# Mutations in a minibinder against ribosomal protein bS6

The target was bS6 from Lactobacillus, a protein of the small ribosomal subunit.

Target sequence: MTTKYEITYIIKPDVDDEAKKAIIDKYTKVIADNGGEMVEAKDWGKRRFAYEIEKYREGSYYIMTFTAEDAAAVNEFARLSKIDDSVLRSMTVKLDK

The site lay mainly across the target's β-strands and neighboring loops, and the binder was a helical miniprotein of 63 residues.

Starting binder: PVFGENMSPAEVEEAMRSLVEMFGIPPEALKSKEGVRRVKEEWKSSPSPSAAVVLKGIIEYLQ

A model of the two together, with the target as the first chain:
Amino acid sequence: MTTKYEITYIIKPDVDDEAKKAIIDKYTKVIADNGGEMVEAKDWGKRRFAYEIEKYREGSYYIMTFTAEDAAAVNEFARLSKIDDSVLRSMTVKLDK
Amino acid sequence: PVFGENMSPAEVEEAMRSLVEMFGIPPEALKSKEGVRRVKEEWKSSPSPSAAVVLKGIIEYLQ
């Protein structure tokens, strides 16, 4: 059964545009390589936080929506993003059952 | 963690924390069904449908 997921993640504001694009391309490929099929990706832009995250007051938000048959893409994204110094936070939501 | 409908109590607590940290939602707003409904109304114009799903799950937990 195909499940729809949405991952929102925040990139540090001090990366330049080329590094930011490289990060976006990295995680897009991670989804594709792990059984995900991208439906939509949105650049939500740089936004200020209500509370500081790791001493930053803002970050660049990206939203990926994709479908997958299992959790492999979600799990690999979670593993890599947690060790990626450029990713401040992420939130993953399962949109279909 | 992966959030969605029918979250466990532990998942709801983690979801609330994520909404506070990532979206700046006041923690007090997430303590009641009424508060969550107000936040959900404010998010109508948000480009992220995932926030609505998480907020619905929190409402179901709060009673």

All structures were computed, and each outcome reflects a prediction about the variant's interface rather than a measurement.

Target T8, I10, M91 and V93 offered a largely nonpolar surface, accompanied by aromatic W44 and charged E6 and R89. The binder met this site with its first, third and fourth helices and two loops.

## Trial 1: S to E at position 48

Binder S48, in the loop before helix 4, donated a hydrogen bond to target E6. With glutamate there, the modelled interface was about as good as before, and the starting design remained the incumbent.

E48 rested against target W44 instead, while binder W43 lost its contact with that ring. The new packing may have offset the losses.

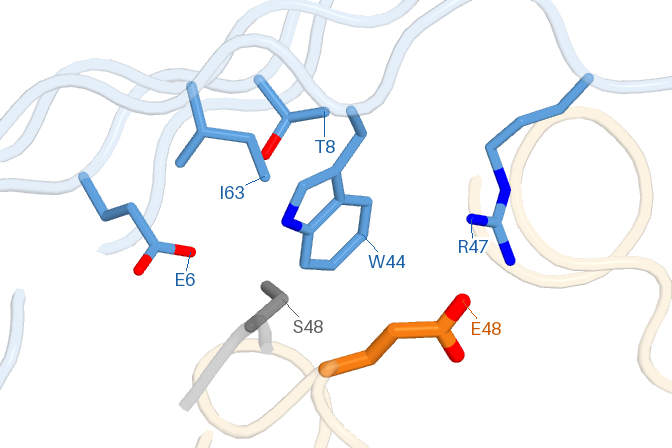
S to E at position 48, with the old side chain gray, the new one orange, and target residues including E6 and W44 blue. These views use one predicted model apiece and draw its polar contacts as dashes; some don't hold up in repeat predictions, and the text doesn't count them.

## Trial 2: F to M at position 23

Binder F23 in helix 1 lay against target W44 and M91. The methionine variant was less likely to bind, by the model, and was dropped.

It could not be placed reliably on the target, so its contacts were unknown. A flexible chain was perhaps a poor substitute for a flat ring beside tryptophan.

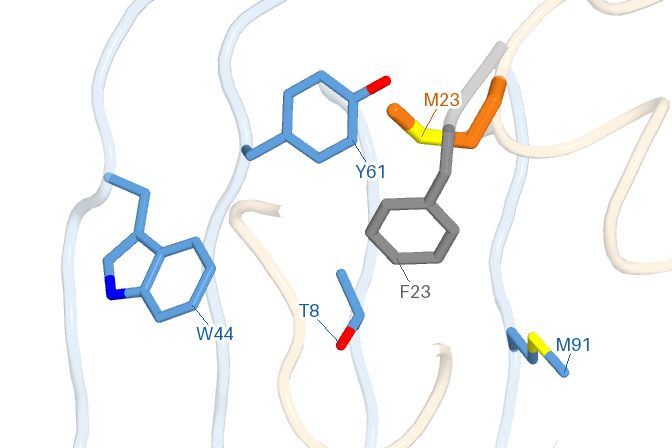
F to M at position 23, with target T8, W44, Y61 and M91.

## Trial 3: E to H at position 21

Binder E21, also in helix 1, formed a salt bridge with target R89. Histidine was disfavored by the calculation, and glutamate stayed.

No dependable binding arrangement emerged. Histidine is mostly neutral, so the likely cost was the loss of a negative partner for the arginine.

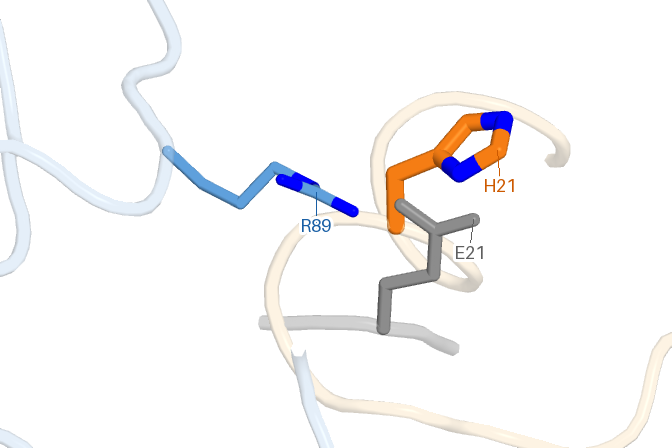
E to H at position 21, with target R89.

## Trial 4: S to L at position 18

The small, polar S18 of binder helix 1 touched target M91. With leucine the modelled interface improved, and this variant became the incumbent.

L18 touched the same methionine, which binder V54 now reached too, although binder W43 lost contact with target W44. Leucine probably covered the nonpolar M91 side chain better than a hydroxyl could.

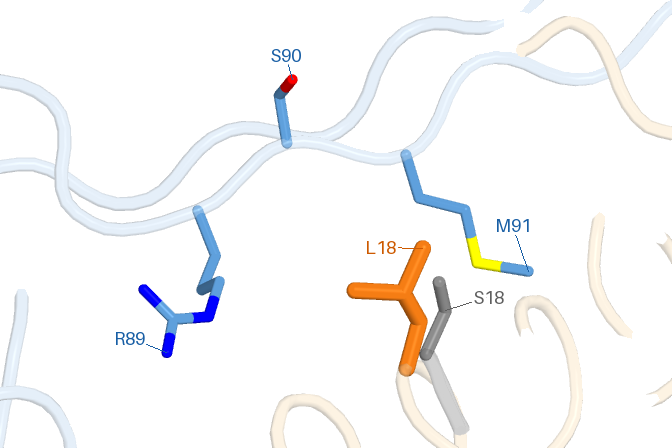
S to L at position 18, with target R89, S90 and M91.

## Trial 5: G to L at position 24

Binder G24, in the loop after helix 1, only grazed target A50. The calculation disfavored leucine, and the incumbent stood.

L24 packed against target F49 and A50, so the contacts alone did not explain the decline. Its branched side chain may have fitted awkwardly between the loops.

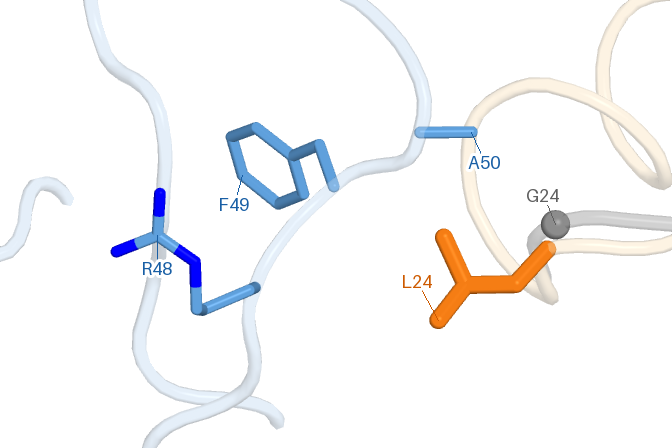
G to L at position 24, with target R48, F49 and A50.

## Trial 6: G to W at position 24

The same glycine, with its marginal contact to target A50, was next changed to tryptophan. Predicted binding was essentially unchanged, and G24 was kept.

W24 lay against target W44, R47 and Y61 and hydrogen-bonded to the backbone of R48. There was thus room for a large residue, but its contacts may only have repaid the cost of losing glycine's backbone freedom.

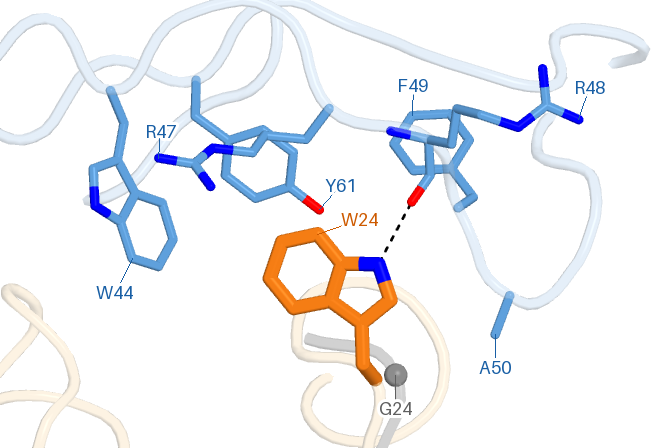
G to W at position 24, with target residues including W44, R47, R48 and Y61.

## Trial 7: F to W at position 3

Binder F3, in the N-terminal loop, touched target M91 and made backbone hydrogen bonds with the backbone of T92 and K94. The modelled interface deteriorated with tryptophan, so F3 remained.

W3 retained all these contacts, and binder S50 gained a backbone hydrogen bond to target E6. No lost contact accounted for the result, though the larger ring may have fitted less comfortably.

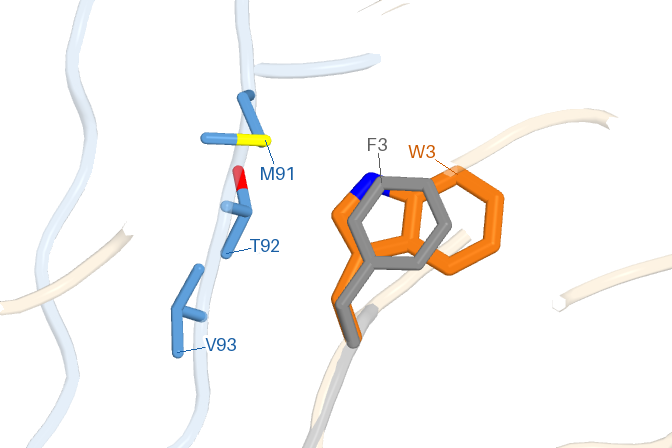
F to W at position 3, with target M91, T92 and V93.

## Trial 8: V to T at position 54

Binder V54 in helix 4 contacted target M91 and V93. Threonine, similar in shape but polar, left the design about as likely to bind, by the model, and was not adopted.

T54 kept only the M91 contact, while the backbone of binder S50 gained a hydrogen bond to target E6. These small changes may have cancelled.

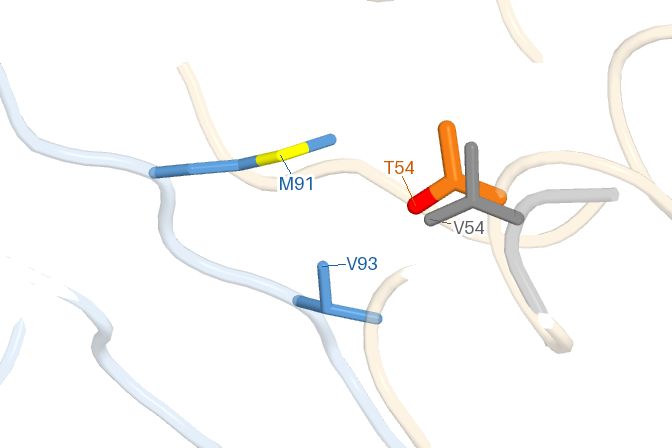
V to T at position 54, with target M91 and V93.

## Trial 9: E to N at position 5

Binder E5, in the N-terminal loop, sat near another negative charge, target D96. The calculation was indifferent to asparagine, and E5 stayed.

N5 formed a hydrogen bond with D96. Replacing a repulsion with a bond looks attractive, but water may have weakened both interactions between these loops.

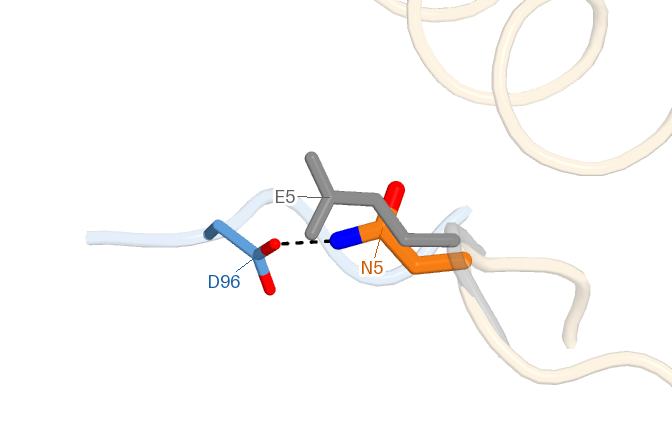
E to N at position 5, with target D96.

## Trial 10: K to E at position 44

Binder K44 in helix 3 had no persistent contact with the target. After the charge reversal the modelled interface held level, and the incumbent was retained.

E44 likewise found no partner. Elsewhere, binder F23 gained contact with target M91, and binder S50 traded packing against target E6 for a backbone hydrogen bond, apparently to little net effect.

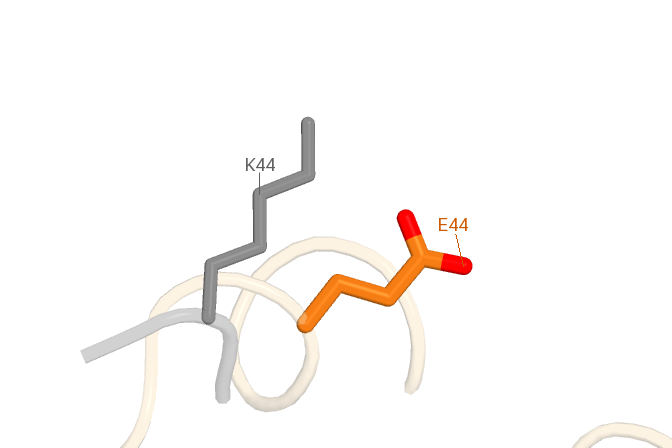
K to E at position 44, with no target residue near enough to draw.

## Trial 11: V to A at position 54

Binder V54, still against target M91 and V93, was shortened to alanine. This variant was more likely to bind, by the model, and A54 joined L18 in the incumbent.

A54 itself scarcely reached M91. However, binder V2 now touched target V93, binder P49 touched target L95, and binder S50 exchanged its packing against target E6 for a backbone hydrogen bond. That bond had appeared before without benefit, so a likelier explanation is that reduced bulk let the surrounding residues settle better.

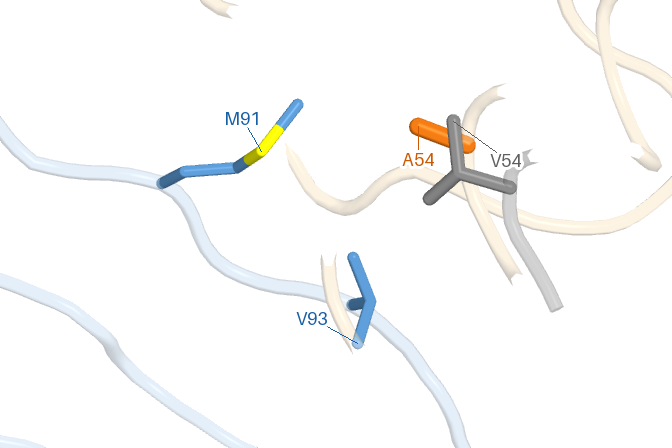
V to A at position 54, with target M91 and V93.

## Trial 12: F to T at position 23

In the incumbent, binder F23 leaned on target W44. Threonine was strongly disfavored by the calculation and was discarded.

The binder's placement became uncertain. Together with the methionine result, this suggested a need for a broad aromatic surface, which small, polar threonine was even less able to supply.

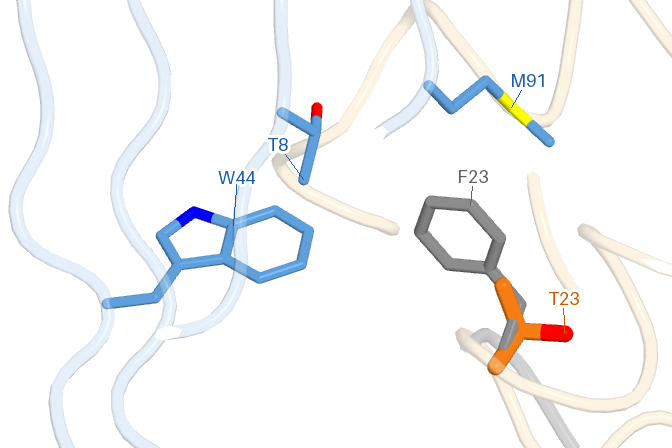
F to T at position 23, with target T8, W44 and M91.

## Trial 13: V to A at position 39

Binder V39 in helix 3 made no consistent contact with the target. Alanine improved the modelled interface and was carried forward with L18 and A54.

A39 made no such contact either, but binder S48 gained a hydrogen bond to target T8 and packing against I63, and binder A54 closed onto target M91. The effect was presumably indirect, through a shift in the binder's own packing.

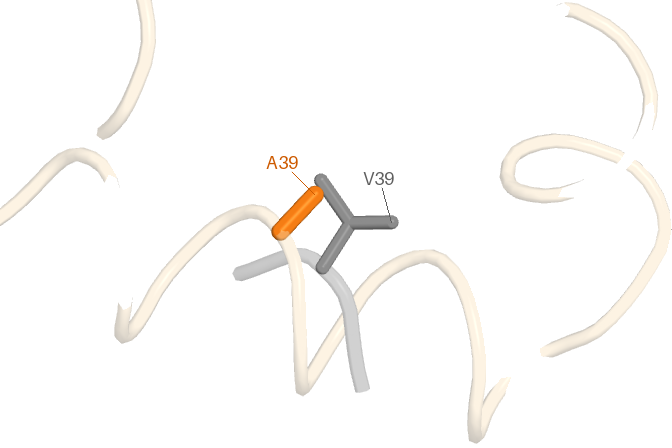
V to A at position 39, with no target residue near enough to draw.

## Trial 14: M to N at position 22

Binder M22 in helix 1 nestled among target T8, I10, R89, S90 and M91, and its backbone hydrogen-bonded to Y61. With asparagine the design was far less likely to bind, by the model, and M22 was kept.

The prediction gave no trustworthy complex. A short, polar amide probably could not fill the space that methionine had occupied.

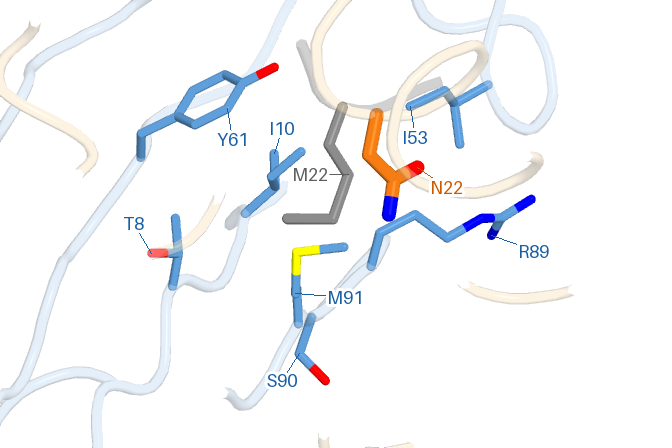
M to N at position 22, with the variant laid onto the incumbent's pose among target residues including T8, I10, Y61, R89 and M91.

## Trial 15: K to E at position 44

Binder K44, still without a stable target partner, was again changed to glutamate, now alongside A39 and A54. Predicted binding stayed about the same, and lysine remained.

No contacts changed, consistent with a position whose charge mattered little to the target.

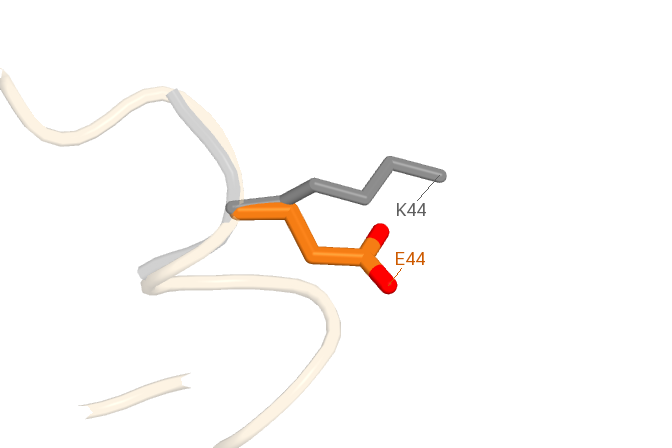
K to E at position 44, with no target residue close enough to show.

## Trial 16: P to K at position 49

Binder P49, at the start of helix 4, rested against target E6. The calculation favored lysine, and the variant became the incumbent.

The K49 backbone hydrogen-bonded to E6, and binder S50 gained contact with target M91 as binder A54 lost it. Proline lacks a backbone NH, so supplying that donor may have mattered more than the lysine side chain, which lay near the like charge of target K42.

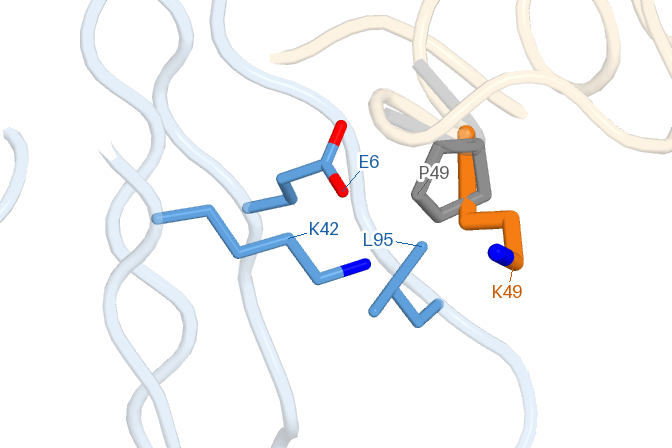
P to K at position 49, with target E6, K42 and L95.

## The final design and the target's preferences

The best design overall combined S to L at position 18, V to A at positions 39 and 54, and P to K at position 49. By the model, it was far more likely to bind than the start, and its interface was predicted with confidence.

Final binder: PVFGENMSPAEVEEAMRLLVEMFGIPPEALKSKEGVRRAKEEWKSSPSKSAAVALKGIIEYLQ

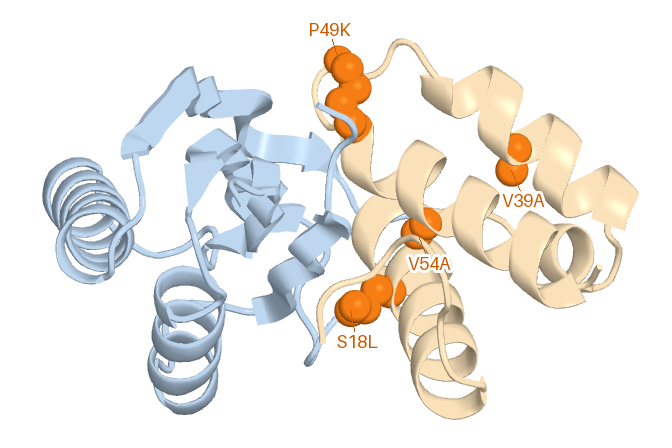
The final complex, with the target pale blue, the binder pale orange and the mutated side chains as orange spheres.

The predictions favored a binder whose first helix carried nonpolar leucine at 18 against target M91, acidic glutamate at 21 for R89, long methionine at 22 beside T8 and I10, and aromatic phenylalanine at 23 against W44. At binder position 3, where the backbone paired with target T92 and K94, they preferred phenylalanine to tryptophan.

They also favored hydrogen-bond donors at binder positions 48 to 50, facing target E6 and T8, and small alanines at binder positions 39 and 54. The choices to avoid, by the model, were proline at 49, leucine at 24, loss of the acid at 21 or the ring at 23, and above all short polar side chains at 22 and 23.